# Fitting a nanobody to a helical face of a bacterial DNA-binding protein

A methionine sits on a helix of this bacterial DNA-binding protein, with two leucines on one side and several acidic residues on the other. That patch was the target for a nanobody, a single antibody domain with three binding loops, CDR1 to CDR3. All structures and binding outcomes here came from computer prediction, and none was measured in an experiment.

Target sequence: MNQEVLDNLQLAERWKLIGTQTAIAKRFQRLRALPKSNPRHLKAFKIGNQARYRLLDIMEYEDRNAQRSRRTIGSNQASR

Starting nanobody: DVQLVESGGGLVQPGGSLRLSCAASESTIGPGLMAWYRQGPGEQRELVAVIAVNGEALYADSVKGRFTISRDNAKNMVYLLMSNLRPEDTAVYYCNRYRHEPWGQGTQVTVSS

The predicted pose of the binder on its target:
């Protein structure tokens, strides 16, 4: 399946994350470092040294973690 | 009554159009990714299109530009509009939640002159 590929900035924009680029990148790095068996594991691939995300993998992540959880990936607040 | 009922298949000439429908219970369509798959004679089932609850869709390269997946969340319906059909699109088409089982009976699409 031909898929759009996202970088860290595009993924942060998709998830409407608030914070510095450095803080968001570290958050994504921690999610990528989770065991693959963990439902919060963020699947990625590399182009050179840069993490990239296939859109279908991101959509599956969102489905697996429920729609509201993408707004709570760094927060315990009610979804908005 | 089954949880998934695919319909709208049939015999069509090359270049023709068909619209497939998938009726499912709310627990199947609700918050999740929905997909259409197809299985041709002697082939493995392959993913054709995926749609998220918000309407965002992805397509296999073989159908991109010709097929459109859509959903009506209020009616718990998923659709596949197929245009410019080719003989290689001949298959049984199945609707399901992405990467879930079990499968419905499917709906046969046959593209032949």
């Amino acid at each position: 399946m031909n898929q759009e590929v996202l970088d860290n900035l595009q993924l942060a924009e998709r998830w409407k994350l608030i914070g510095t680029q450095t803080a968001i990148a570290k958050r994504f790095q921690r999610l990528r470092a989770l065991p693959k068996s963990n439902p919060r594991h963020l699947k990625a691939f590399k182009i050179g040294n840069q993490a990239r995300y296939r859109l279908l993998d991101i959509m599956e992540y969102e489905d697996r973690n429920a729609q509201r959880s993408r707004r709570t990936i760094g927060s315990n607040q009610a979804s908005r | 009554d089954v949880q998934l009922v695919e319909s709208g298949g049939g015999l069509v000439q090359p270049g023709g159009s068909l619209r497939l429908s998938c009726a499912a219970s709310e627990s199947t369509i609700g918050p999740g990714l929905m997909a259409w798959y197809r299985q041709g004679p002697g082939e493995q089932r392959e993913l054709v299109a995926v749609i998220a609850v918000n309407g965002e869709a992805l397509y296999a390269d073989s159908v991109k530009g010709r097929f459109t997946i859509s959903r009506d969340n209020a009616k718990n319906m998923v659709y596949l509009l197929m245009s410019n059909l080719r003989p290689e699109d001949t298959a049984v088409y199945y609707c399901n939640r992405y990467r879930h089982e079990p499968w419905g009976q499917g709906t046969q699409v046959t593209v032949s002159s």

Residues are numbered sequentially along each chain, not by an antibody convention. Every variant was built on the running best and compared with it, and every mutation was in the binder.

## CDR2 and CDR3 beside the target's charges

The first variant, E56Q, changed CDR2's Glu56, which formed a salt bridge with target Arg14 and lay against target Met59. Compared with the starting design, the predicted outcome was a wash, so the mutation was not kept. Glutamine hydrogen-bonded to Arg14 and retained the Met59 contact, suggesting that a neutral polar partner could stand in for the charged one.

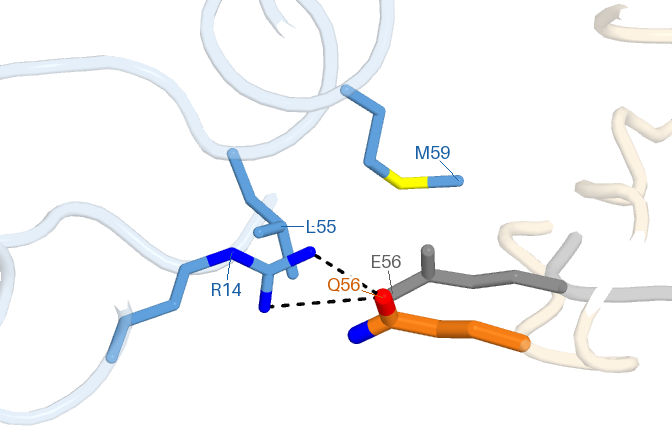
E56Q is shown with target Arg14, Leu55 and Met59, with the old side chain in gray, the new one in orange and target residues in blue. Throughout, dashed lines are the polar contacts of just the one model drawn; the text follows the consensus of the predictions, so the two can differ.

R99K changed CDR3's Arg99, which rested against target Glu60 and formed a salt bridge with it. The variant was likely a better binder and became the running best. Lysine preserved both interactions while coming close to target Lys43, another positive charge. That proximity would ordinarily be unfavorable, so the contacts did not explain the gain.

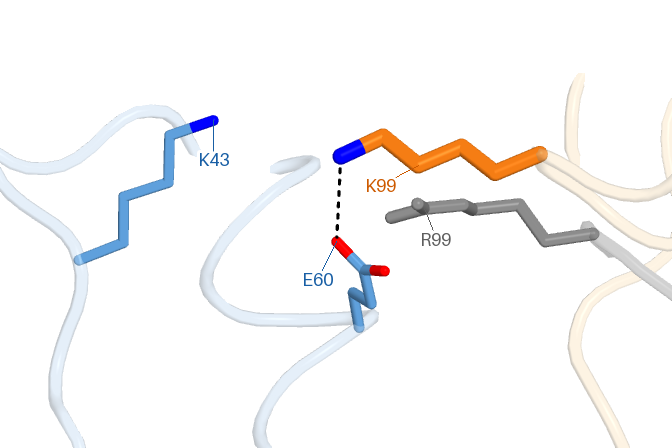
R99K is shown with target Lys43 and Glu60.

## CDR1 and CDR2 along the helical face

G32F and L58F came together. CDR1's Gly32 only grazed target Asp63, whereas CDR2's Leu58 nestled against target Leu55, Leu56 and Met59. Predicted affinity was lost, and the pair was dropped. Phe32 reached target Gln67, but Phe58 held only Leu56, and the binder's framework residue Leu47 lost contact with target Met1. A flat ring may have fitted this hydrophobic patch less well than a branched chain, though neither mutation was tested alone.

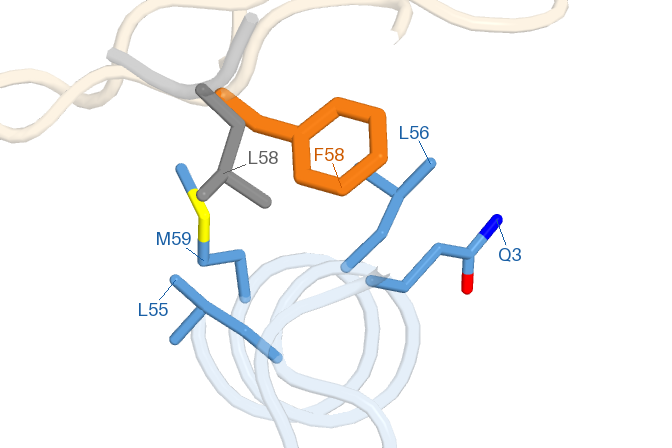
L58F is shown with target Gln3, Leu55, Leu56 and Met59.

G32R alone put a long, positive side chain on the binder position that skimmed target Asp63. It pushed predicted binding essentially nowhere and was set aside. Arg32 only brushed target Asp63 and Gln67. The backbone of binder Leu33 gained a hydrogen bond to Asp63 while binder Lys99 lost its salt bridge to target Glu60, changes that may have offset each other.

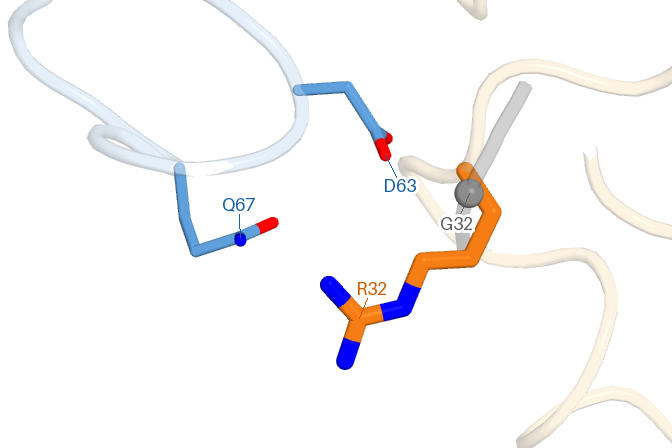
G32R is shown with target Asp63 and Gln67.

L58I and Y59I altered two CDR2 neighbors: Leu58, on the target's hydrophobic patch, and Tyr59, in faint contact with target Met1. Predicted affinity was about unaltered, and neither mutation was retained. Ile58 kept target Leu55, Leu56 and Met59 and added Met1, while Ile59 stayed peripheral. Another branched aliphatic residue apparently suited position 58.

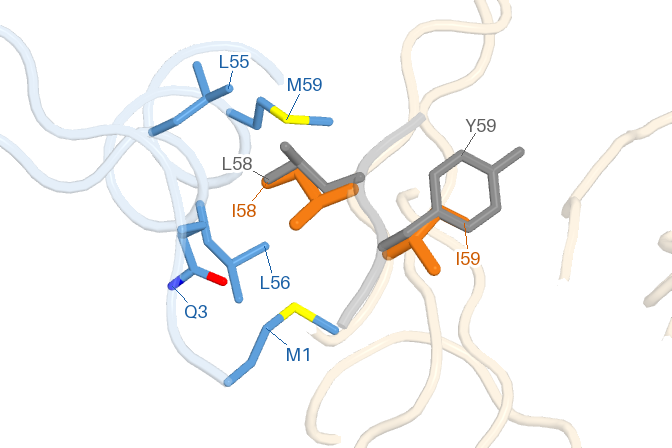
L58I and Y59I are shown with target Met1, Gln3, Leu55, Leu56 and Met59.

## Side chains around target Met59 and Glu60

E56L was paired with Y98L. Binder Glu56 bridged to target Arg14, touched Met59 and lay near Glu62, while CDR3's Tyr98 leaned on target Leu56 and Glu60. Predicted engagement was severely impaired, and the running best stood. The leucine at binder position 56 kept only Met59, and Leu98 kept only Glu60. Leucine cannot hydrogen-bond to Arg14 as glutamate and glutamine can, a plausible cost, although this variant could not separate the two mutations.

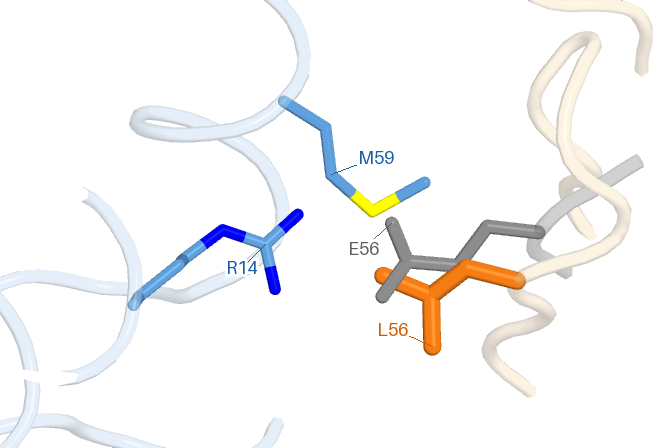
E56L is shown with target Arg14 and Met59.

L33S and Y98R replaced CDR1's Leu33, which spanned target Met59, Glu60 and Asp63, and binder Tyr98, beside target Leu56 and Glu60. The predicted outcome was a large loss, and both were discarded. The complex could not be modelled reliably, leaving no new contacts to interpret. Serine offers little packing surface, and arginine may have put a charge near the target's leucine, so either could have contributed.

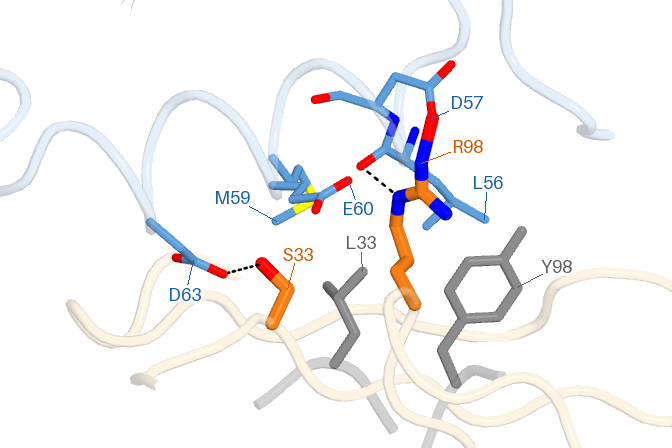
L33S and Y98R are shown with target Leu56, Asp57, Met59, Glu60 and Asp63.

L33W and Y59Q enlarged the binder residue lying across target Met59, Glu60 and Asp63 and replaced the tyrosine that grazed target Met1. This was likely a far poorer binder than the running best, and it was not kept. Again no dependable binding arrangement emerged. Crowding by tryptophan was one possibility, but the pair alone could not establish it.

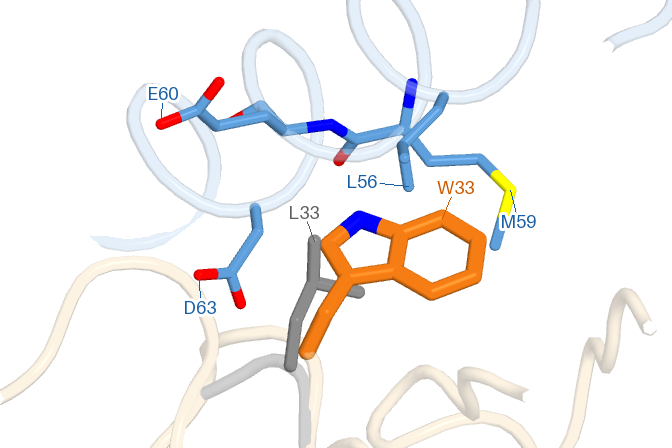
L33W is shown with target Leu56, Met59, Glu60 and Asp63, with the variant superimposed on the earlier design's pose.

L33W was then tried by itself, changing the same leucine against those three target residues. Much of the predicted affinity was lost, and Leu33 stayed. The nanobody's placement was again uncertain, showing that this mutation sufficed to disrupt the modelled complex without Y59Q. The space against the helix probably accommodated a leucine but not a bulky double ring.

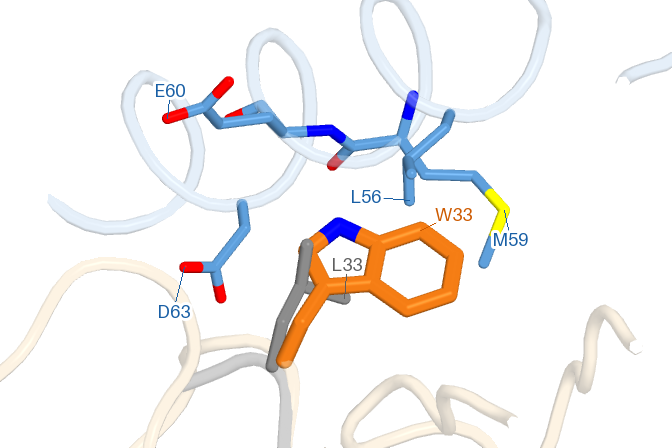
L33W alone is overlaid on the earlier design's pose, beside target Leu56, Met59, Glu60 and Asp63.

G32K and K99D changed binder Gly32, at the edge of target Asp63, and binder Lys99, which paired with target Glu60 near Lys43. They pushed predicted binding downward and were dropped. Lys32 hardly touched Asp63, and Asp99 had no persistent target contact. The backbones of binder Leu33 and Val53 gained hydrogen bonds to Asp63, and Val53 took over Leu33's packing against it. Repulsion between Asp99 and Glu60 may have outweighed those additions, though K99D was not isolated.

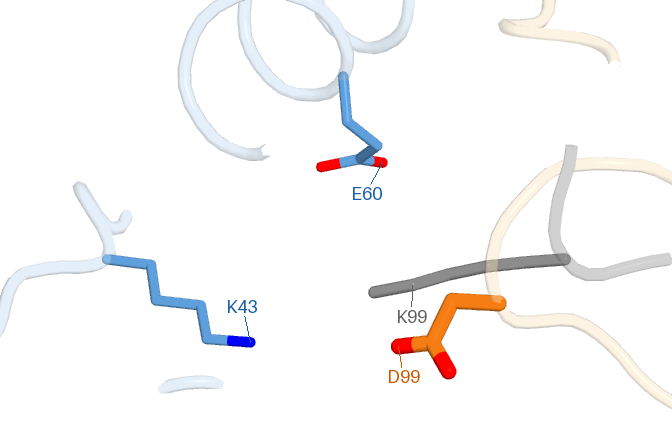
K99D is shown with target Lys43 and Glu60.

Y59I and Y98L replaced two binder tyrosines, the first skimming target Met1 and the second resting on target Leu56 and Glu60. Predicted affinity was about unaltered, so the running best remained. Ile59 made no lasting contact, Leu98 touched only Glu60, and binder Lys99 no longer sat near target Lys43. Because Y98L was tolerated here, E56L became the likelier cause of the large loss when those two were combined.

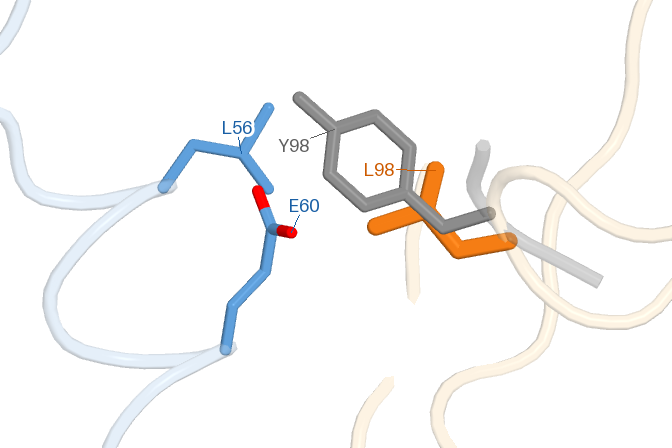
Y98L is shown with target Leu56 and Glu60.

## The loops around target Met59 and Asp63

A52N and Y59N changed CDR2's Ala52 and Tyr59, which had only glancing contacts with target Met59 and Met1, respectively. Predicted engagement was enhanced, and this variant became the running best. Asn52 settled against Met59, while Asn59 brushed target Met1 and Asn2. Target Asp63 gained a backbone hydrogen bond from binder Leu33 and a salt bridge from CDR3's Arg97. Binder Glu56 was no longer close to target Glu62, and binder Lys99 lost its bridge to target Glu60. Fuller packing and better pairing of Asp63 may explain the gain, but neither mutation could be credited alone.

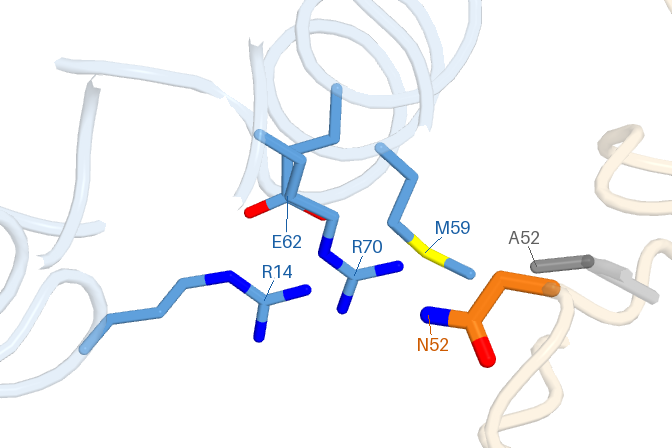
A52N is shown with target Arg14, Met59, Glu62 and Arg70.

G32L and N54D replaced binder Gly32, which grazed target Asp63, and CDR2's Asn54, which had no consistent target contact. The predicted outcome was a wash, and neither was carried forward. Leu32 only skimmed Asp63, and Asp54 only skimmed target Arg70. Both probably lay too far toward the rim to add much.

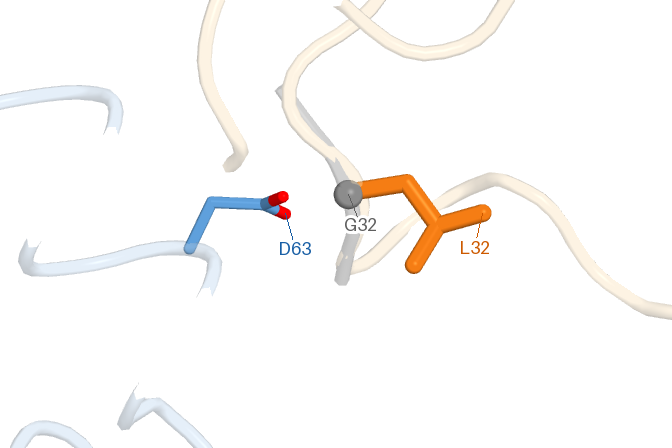
G32L is shown with target Asp63.

V50L and R97N changed CDR2's Val50, resting on target Leu56, and binder Arg97, the salt-bridge partner of target Asp63. The result was likely a far poorer binder and was discarded. Leu50 touched both target Leu56 and Met59, and binder Tyr98 gained a hydrogen bond to target Glu60, but Asn97 made no stable contact. Leaving Asp63 without a positive partner, crowding at position 50, or both could have been responsible.

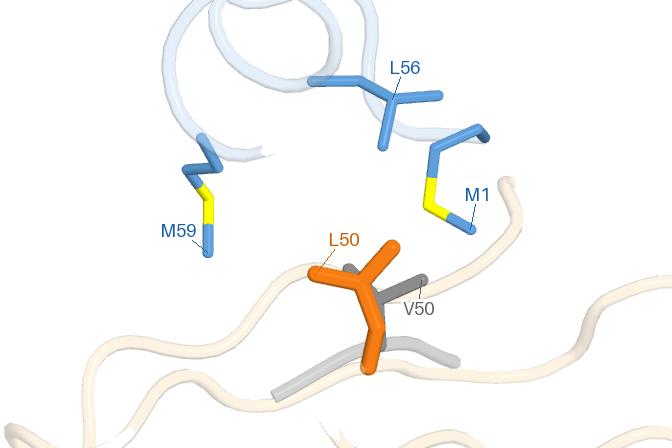
V50L is shown with target Met1, Leu56 and Met59.

P31T and G32R changed CDR1's Pro31 and Gly32, both in slight contact with target Asp63. Predicted affinity was gained, making this the running best. Thr31 still only grazed Asp63, and Arg32 brushed Asp63 and target Ala66, so the contacts offered little explanation. Replacing proline and glycine may have changed the loop's preferred shape. G32R alone had been neutral in an earlier design, so the gain could have depended on P31T or on the intervening CDR2 mutations.

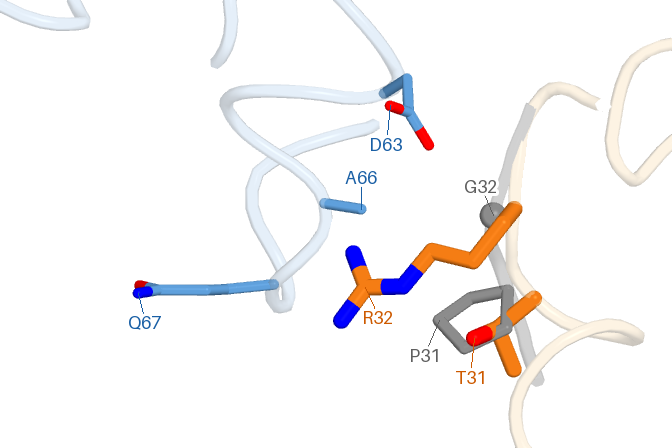
P31T and G32R are shown with target Asp63, Ala66 and Gln67.

R97I replaced the binder arginine that bridged to target Asp63 with a hydrophobic residue. It left predicted binding about where it was and was not kept. Ile97 made no sustained contact, but binder Arg32 now formed a salt bridge with Asp63. The second arginine apparently compensated, an option the R97N variant had lacked with glycine at position 32.

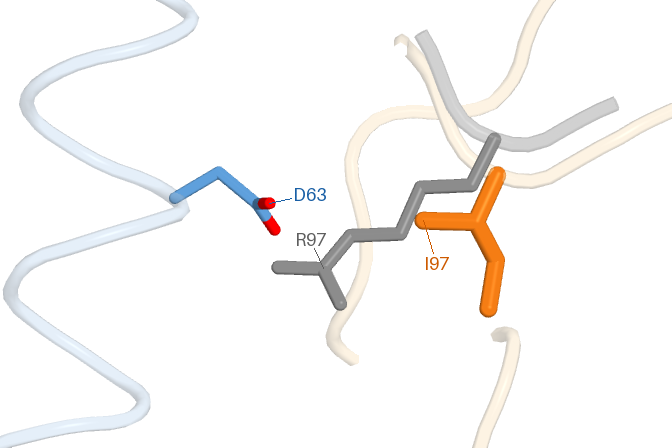
R97I is shown with target Asp63.

L33K and R97G changed binder Leu33, which lay across target Met59, Glu60 and Asp63 and hydrogen-bonded to Asp63 through its backbone, and binder Arg97, which paired with that aspartate. Predicted affinity was severely compromised, and both were dropped. No trustworthy model of the complex resulted. Since Arg97 had just proved replaceable, L33K was the stronger suspect, though it was not isolated. Despite the nearby acids, lysine may have been unable to reproduce leucine's fit.

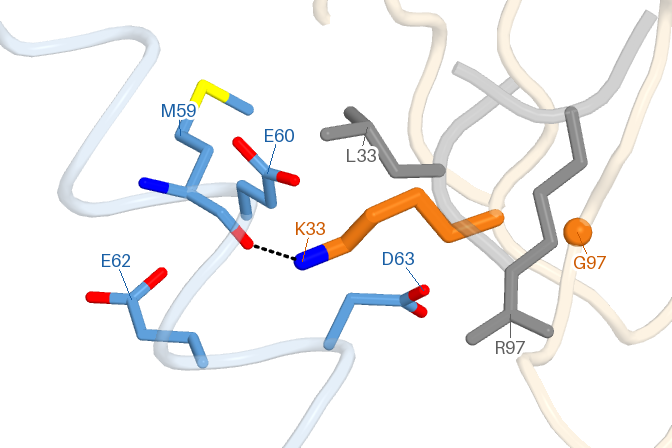
L33K and R97G are shown with target Met59, Glu60, Glu62 and Asp63.

## What this target wants from a binder

The best design overall carried P31T, G32R, A52N, Y59N and R99K. It was predicted to bind far better than the starting nanobody, with a confidently modelled interface.

Final nanobody: DVQLVESGGGLVQPGGSLRLSCAASESTIGTRLMAWYRQGPGEQRELVAVINVNGEALNADSVKGRFTISRDNAKNMVYLLMSNLRPEDTAVYYCNRYKHEPWGQGTQVTVSS

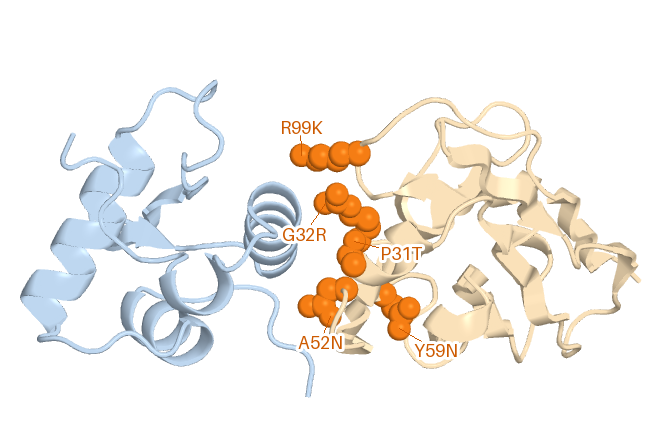
The whole final complex is shown with the target in pale blue, the binder in pale orange and the side chains that differ from the start as orange spheres.

The predictions favored close packing on target Leu55, Leu56, Met59 and Glu60. Binder Leu33 appeared especially important, since every variant that replaced it fared far worse. Position 58 suited leucine or isoleucine, with Val50 and Asn52 filling in against target Leu56 and Met59. Binder Tyr98 covered target Leu56 and Glu60, although leucine was tolerated there in one pairing.

Around that core, the predictions favored glutamate or glutamine at binder position 56 for target Arg14. Target Asp63 was served by the Leu33 backbone and an arginine from binder position 97 or 32. Lysine was preferred at binder position 99, although its bridge to target Glu60 was absent from the final model. The binder's rim carried Thr31, Arg32 and Asn59 in the best design, with benefits that direct contacts did little to explain.

The clearest thing to avoid was tryptophan at binder position 33. On the weaker evidence of paired mutations, the predictions also disfavored serine or lysine there, leucine at 56, phenylalanine at 58, arginine at 98, aspartate at 99, and enlarging Val50 while removing the only positive partner of target Asp63.